Side chain by side chain: a minibinder for a glycosyltransferase

The target is a glycosyltransferase from Alcaligenaceae: LLDGGARPESVATIHSPIVLPQVREGACVRRELGLPPDALVVGCVAVMRAEKGHGDLIDAFHQVSVRYPSAHLVLVGDGMPLFDQLRAKASALGLADRVHFTGRRQDIGNVLTALDVFALPTHREALGTVFIEAAAMGVPVIGTEVGGVPETMQPGVTGLLVPPRDPAALAAALETLLADPAMRRRMGDAGRERIRGQGLFSAERTAGLVEDAYTHWLAELRRPARAG

The starting design is an 87-residue minibinder: SNPDKNFSTLELVIVFNQLLRRIARAEGLGLEEVSEEEFEEVFNFFIRFLKEQGIPFSSKESLYEAIRQMFEDILYFGEEAFPMFFN

This is the structural model for those sequences.
Amino acid sequence: LLDGGARPESVATIHSPIVLPQVREGACVRRELGLPPDALVVGCVAVMRAEKGHGDLIDAFHQVSVRYPSAHLVLVGDGMPLFDQLRAKASALGLADRVHFTGRRQDIGNVLTALDVFALPTHREALGTVFIEAAAMGVPVIGTEVGGVPETMQPGVTGLLVPPRDPAALAAALETLLADPAMRRRMGDAGRERIRGQGLFSAERTAGLVEDAYTHWLAELRRPARAG
Amino acid sequence: SNPDKNFSTLELVIVFNQLLRRIARAEGLGLEEVSEEEFEEVFNFFIRFLKEQGIPFSSKESLYEAIRQMFEDILYFGEEAFPMFFN
């Protein structure tokens, strides 16, 4: 059997208490990054490529940081030369102590639980995978009205959408969430509920059905080569 | 019934990436070891499957782009970064 049938309970373990939204590690991430206890933390998770809009996010954060001195921005990911350019940009804006560049990390779930707001103002995004993970962790999201991003949320309810390439609109959305902890909790809770109530687990079942069909199709095409 | 069977683009991308992972594992491969040829073969089969089942999707090209983006994100950050997308 090429696909070997269903894996044991370890396949379901990804959704178990061990791997499912574990908020206990967010405080460790905050301490690791040296964040003050009262920090308001905005985070972004993306490979550092120009189209992801990290520069727009730094510009928008600069605008809100004047009114929110406890605000910090955490940028997860890397990519040269943009990584160095973004660090230089933050420094030139006087934000070196407020914008944290972590580089590549694999413990994204822990990072997400450390955030008060997730923002990824991408200029182009075919999907928006990290928006789904942020919502699952109960983190309100801000995205842009491009590609697949609107499908990752319910705008106005689980997150906010702004135009791409518009740091002023992004700053306004950041301020909306930074100013209102009740709204952050409400949006985060709605996002988590939407993910749990949506059919993401039906996608796993559907993948199994497609796999069965594919395996059968391959067996018909890949008849033993020695039949030559 | 068509409306109850519609999948969002996001759901189709999740289905495909889970499919690809299952196929790779059945051959003893990690996702990083899937050849470009095998990726394309599975993708072309997936498109045919969707058409045969009457499952709508935006376009082959846009779905492919979305699938590629998720796959690259998974390879960059690791499968454990995306528990909502994998078993």

The binder's first two helices initially lie against a target helix bearing Val210, Tyr214 and Trp217. Its third helix and tail cover the target's Glu125–Glu133 stretch and reach a patch around Val45, Asp78 and Ile108. All structures and effects on binding here are computed rather than measured.

Problem: In step 1, is the binder's Ile23→Leu variant predicted to lose affinity for the target?

Solution: No, predicted affinity is preserved. Both isomers rest against the target's Tyr214 from the first helix, suggesting that this contact tolerates a change in branching. The starting design stays.

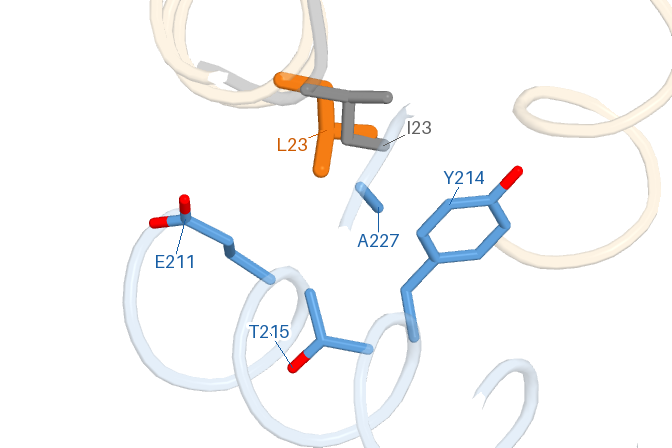
Ile23→Leu, with the old side chain gray, the new one orange, and target residues, including Glu211 and Tyr214, blue. Each close-up shows one of several predicted models, with close polar atoms joined by dashes; the discussion ignores those that don't recur across predictions.

Problem: Tighter or looser predicted binding after Val15→Ile in step 2?

Solution: Neither, really. Isoleucine adds a carbon at this first-helix position but meets the same target residues, Ala203, Thr206 and Ala207. Valine is kept.

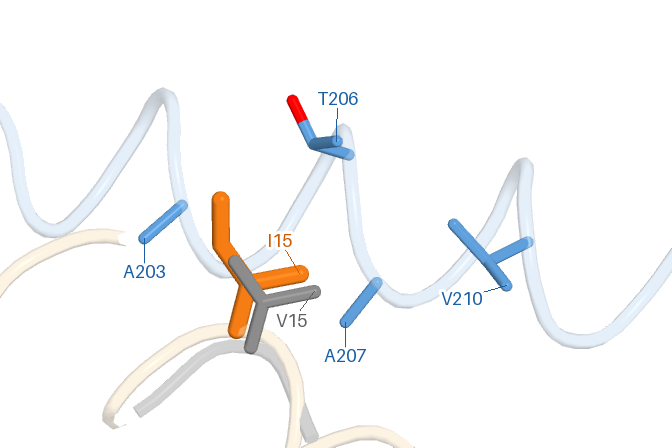
Val15→Ile beside the target's Ala203, Thr206, Ala207 and Val210.

Problem: For step 3, say what Tyr76→Glu does to the modelled interaction.

Solution: It loosens the predicted interaction greatly. From the third helix, tyrosine lies against the target's Val47 and Arg104 and hydrogen-bonds to Asp78. The variant cannot be placed reliably, so its contacts are unknown, but losing the ring and bringing a negative charge toward Asp78 are plausible causes. Tyrosine stays.

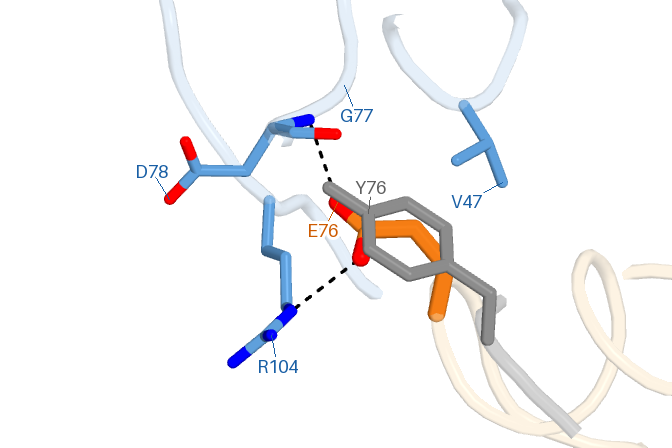
Tyr76→Glu with the target's Val47, Gly77, Asp78 and Arg104.

Problem: Does the Ala26→Glu variant of step 4 lose computed affinity?

Solution: No, it is predicted to gain a great deal. Alanine, in the first helix, has no steady target contact, and glutamate only grazes the target's Tyr214. The binder shifts, however. The backbones of its Asp4 and Asn6 now hydrogen-bond to the target's Arg205, and its Phe7 leans on that arginine, while its Ile14 and Val15 leave the target's Ala203. The benefit probably comes from this repositioning more than from glutamate's own contact. This becomes the best design so far.

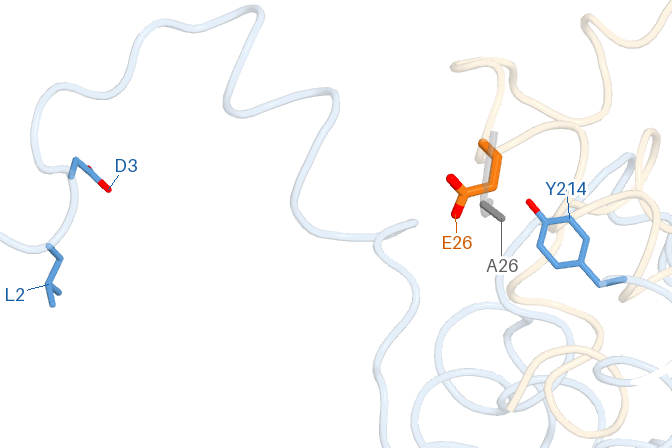
Ala26→Glu near the target's Leu2, Asp3 and Tyr214.

Problem: Is binding expected to be tighter or looser after Glu65→Pro in step 5?

Solution: Neither, by prediction. In the third helix, glutamate forms a salt bridge with the target's Arg124 and touches Ala126, whereas proline merely brushes Ala126. A new salt bridge from the binder's Glu11 to the target's Arg205 may help compensate. The substitution is set aside.

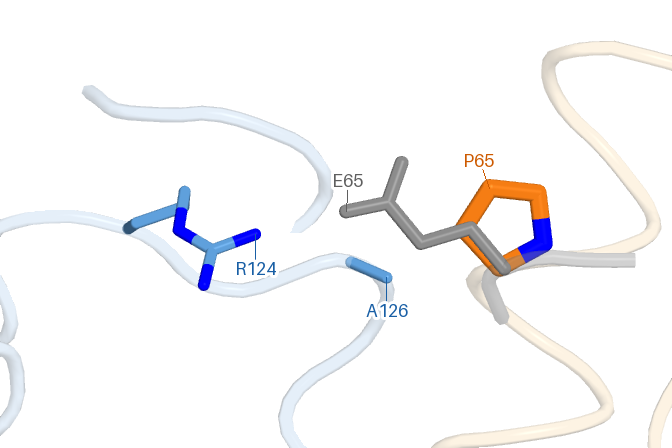
Glu65→Pro beside the target's Arg124 and Ala126.

Problem: What does Gln69→Glu, step 6, do to the modelled interaction?

Solution: It tightens the predicted interaction. This third-helix glutamine hydrogen-bonds to the target's Glu125 and to the backbone of Ala126 and Leu127. Glutamate loses the first bond, keeps the other two, adds one to the backbone of Gly128 and nestles against this target loop. A carboxylate suits a row of backbone NH groups, which may outweigh repulsion from Glu125. The substitution is carried forward.

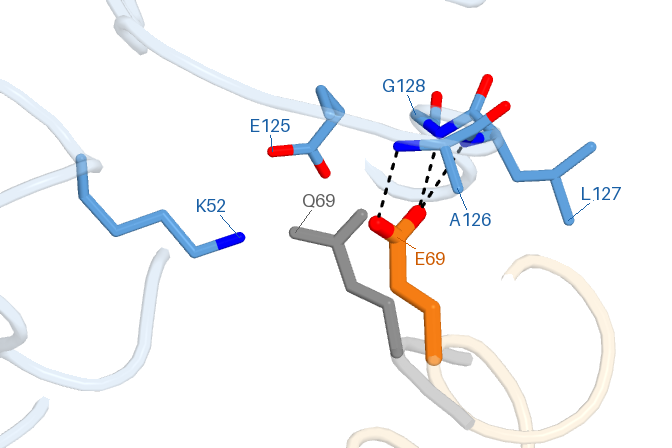
Gln69→Glu at the target's Glu125, Ala126, Leu127 and Gly128.

Problem: In step 7, does Pro3→Glu cost predicted affinity?

Solution: No, computed affinity is preserved. Either residue, near the binder's N-terminus, only skims the target's Arg205, and the new charge forms no salt bridge. Proline remains.

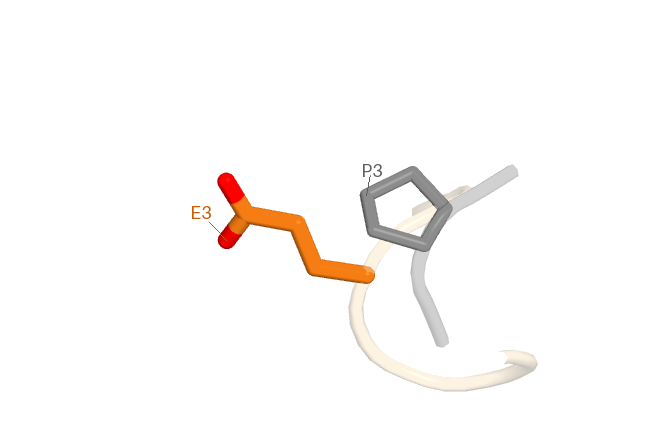
Pro3→Glu, with no target residue close enough to draw.

Problem: Tighter or looser modelled binding after Phe45→Tyr in step 8?

Solution: Neither, really. Both rings reach from the second helix to the target's His216, Trp217 and Glu220. Tyrosine adds hydrogen bonds to the target backbone at Ala213 and Trp217, but losses elsewhere, including the bond from the binder's Gln53 to the target's His216, may cancel them. Phenylalanine stays.

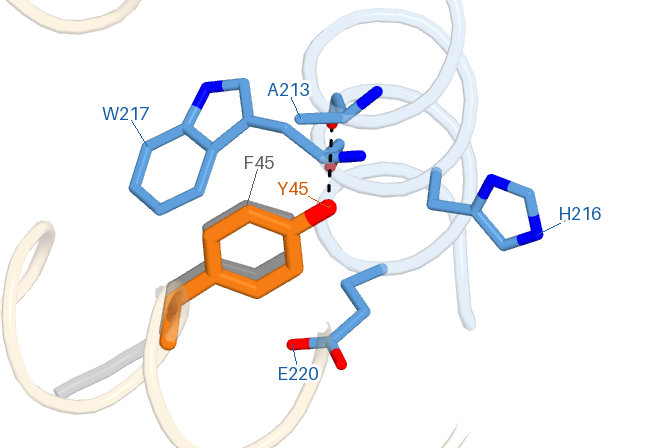
Phe45→Tyr against the target's Ala213, His216, Trp217 and Glu220.

Problem: For step 9, say what Arg22→Lys and Met70→Gln together do to the interaction.

Solution: They are predicted to tighten it. In the first helix, lysine keeps arginine's salt bridge to the target's Glu211 and its contact with Tyr214. In the third, methionine touches the target's Leu127, while glutamine meets the more polar Thr129. The binder's tail also settles against the target's Ile108, gaining a backbone hydrogen bond. Neither substitution is tested alone, so the credit belongs to the pair, and both are kept.

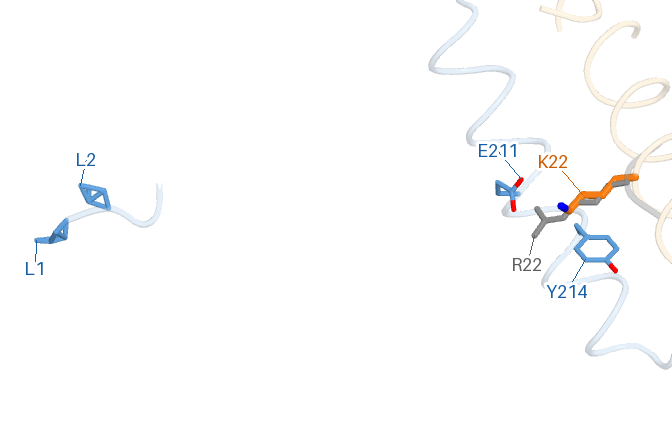
Arg22→Lys with the target's Glu211 and Tyr214.

Problem: Does the step 10 variant, Leu10→Ile with Phe77→Leu, lose predicted affinity?

Solution: Yes, the computed loss is large. In the first helix, isoleucine trades the target's Thr129 and Phe201 for Leu127 and Glu151. In the third, leucine keeps the target's Val45 and Ile108 but loses Ala46, and the tail's backbone bond to Ile108 disappears. Leucine may fill the ring's space poorly, though this step alone cannot separate the substitutions. Both are dropped.

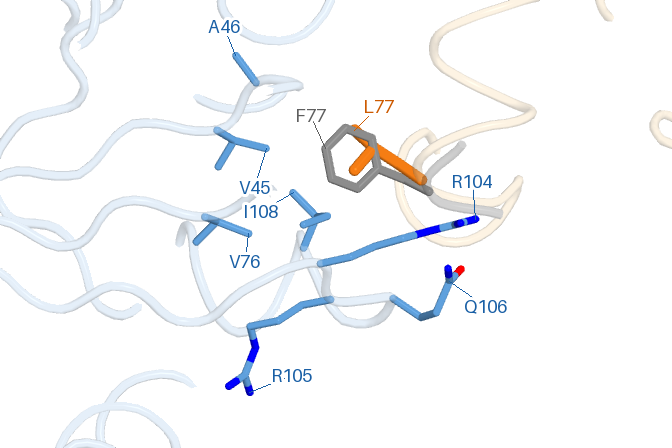
Phe77→Leu among the target's Val45, Ala46 and Ile108.

Problem: Tighter or looser predicted binding when step 11 tries Val15→Ile on the best design so far?

Solution: Again neither. The position now faces the target's Thr206, Leu209 and Val210, and either side chain reaches all three. Valine stays.

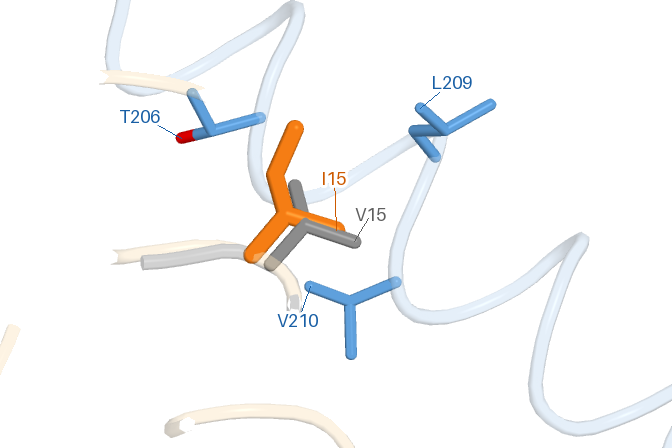
Val15→Ile beside the target's Thr206, Leu209 and Val210.

Problem: For step 12, say what Leu10→Ile alone does to the interaction.

Solution: Nothing notable; the modelled interaction holds. Isoleucine keeps the target's Ile132 and Leu200 while losing Thr129 and Phe201. This points to Phe77→Leu, alone or in combination, as the trouble in step 10. The binder keeps Leu10.

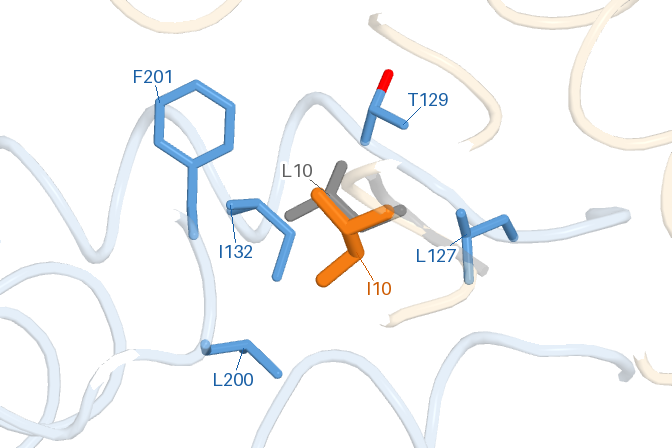
Leu10→Ile with the target's Thr129, Ile132, Leu200 and Phe201.

Problem: Is the Leu29→Gln variant of step 13 expected to lose affinity?

Solution: No, predicted affinity is preserved. Neither residue in this binder loop steadily touches the target, which probably explains why polarity matters little. Leucine remains.

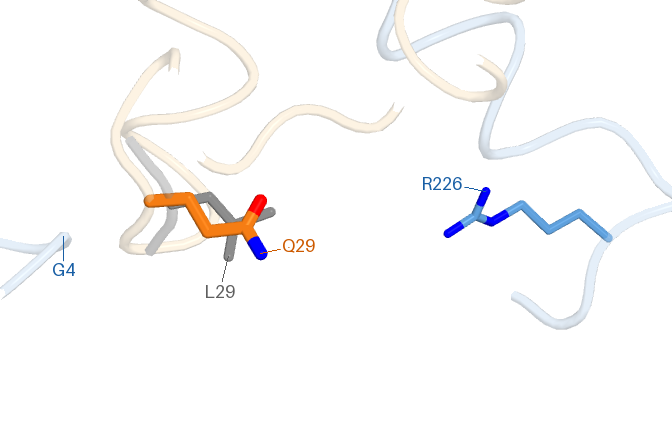
Leu29→Gln with the target's Gly4 and Arg226.

Problem: Tighter or looser computed binding after Glu33→Lys in step 14?

Solution: Neither, really. The charge reverses at a loop position with no lasting target contact before or after. Glutamate is kept.

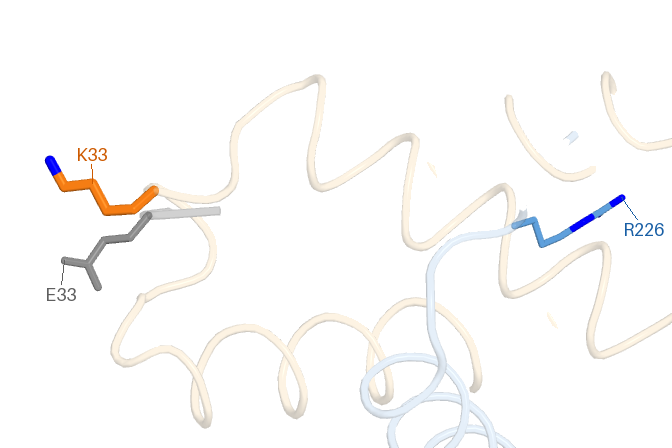
Glu33→Lys with the target's Arg226.

Problem: In step 15, what do Glu33→Asp and Ser35→Met do to the interaction?

Solution: They loosen it in the prediction. Neither loop position holds a target contact in either design, so local contacts do not explain the result. Farther away, the binder's Ser8 and Leu10 let go of the target's Leu200 and Phe201, respectively, hinting at an indirect effect. The pair is discarded.

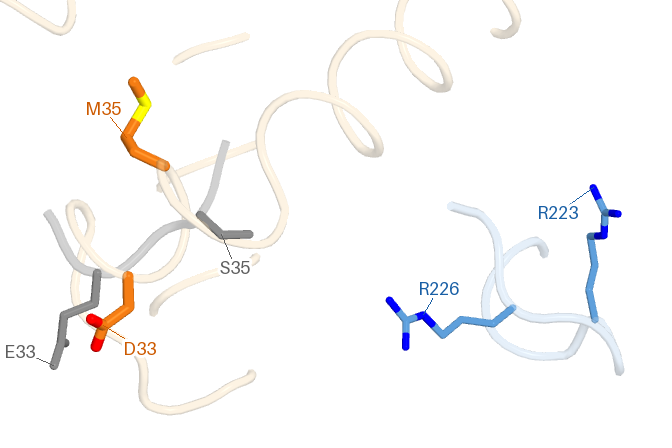
Glu33→Asp and Ser35→Met with the target's Arg223 and Arg226.

Problem: Does the Pro83→Leu variant of step 16 lose modelled affinity?

Solution: Yes, predicted affinity falls sharply. Proline, in the binder's tail, sits against the target's Gly109 and Met137, whereas leucine moves to Ile18, Leu20, Ile132 and Glu133. At the binder's other end, Asn6 and Ser8 lose their hydrogen bonds to the target. Proline's rigid ring may hold the tail in a shape that suits the wider interface. It stays.

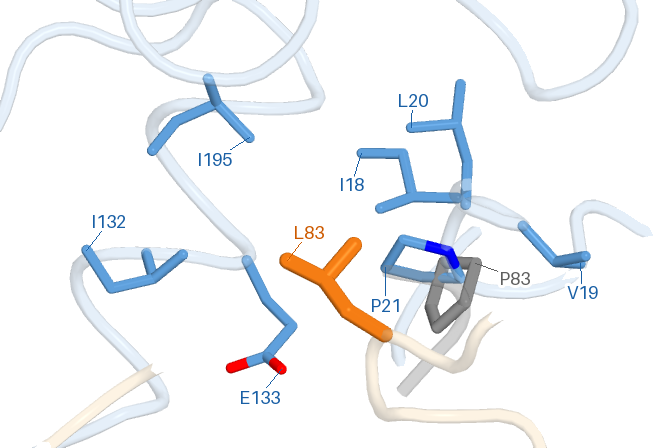
Pro83→Leu, with the old binder laid onto the new pose, near the target's Ile18, Leu20, Ile132 and Glu133.

The best design overall carries Arg22→Lys, Ala26→Glu, Gln69→Glu and Met70→Gln, and is predicted to bind far better than the start: SNPDKNFSTLELVIVFNQLLRKIAREEGLGLEEVSEEEFEEVFNFFIRFLKEQGIPFSSKESLYEAIREQFEDILYFGEEAFPMFFN

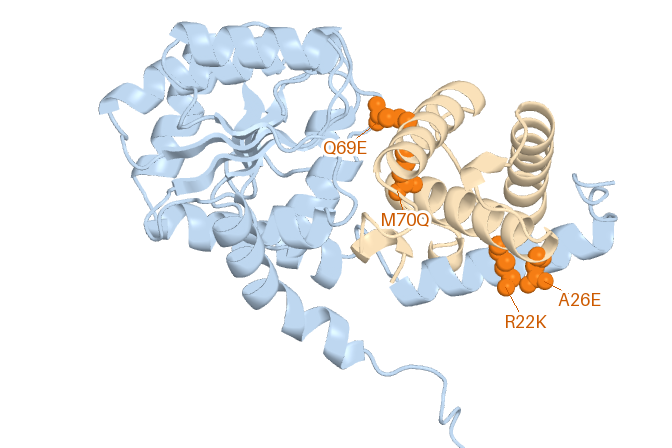
The final complex, with the target pale blue, the binder pale orange and side chains that differ from the start as orange spheres.

The predictions favor a binder that lays hydrophobic side chains at positions 15, 19, 23, 45 and 49 along the target's Leu209–Trp217 surface, with a positive charge at 22 for the target's Glu211. They favor glutamate at binder position 69 for the target's Ala126–Gly128 backbone, glutamate at 26, apparently for the pose it brings, and glutamine at 70 together with lysine at 22.

Close relatives are tolerated at binder positions 10, 15, 23 and 45, without clear gain. The predictions argue against replacing the binder's Tyr76 with an acid or its Pro83 with leucine and, less directly, against giving up the ring of Phe77. Even loops away from the interface call for care, as the paired change at binder positions 33 and 35 suggests.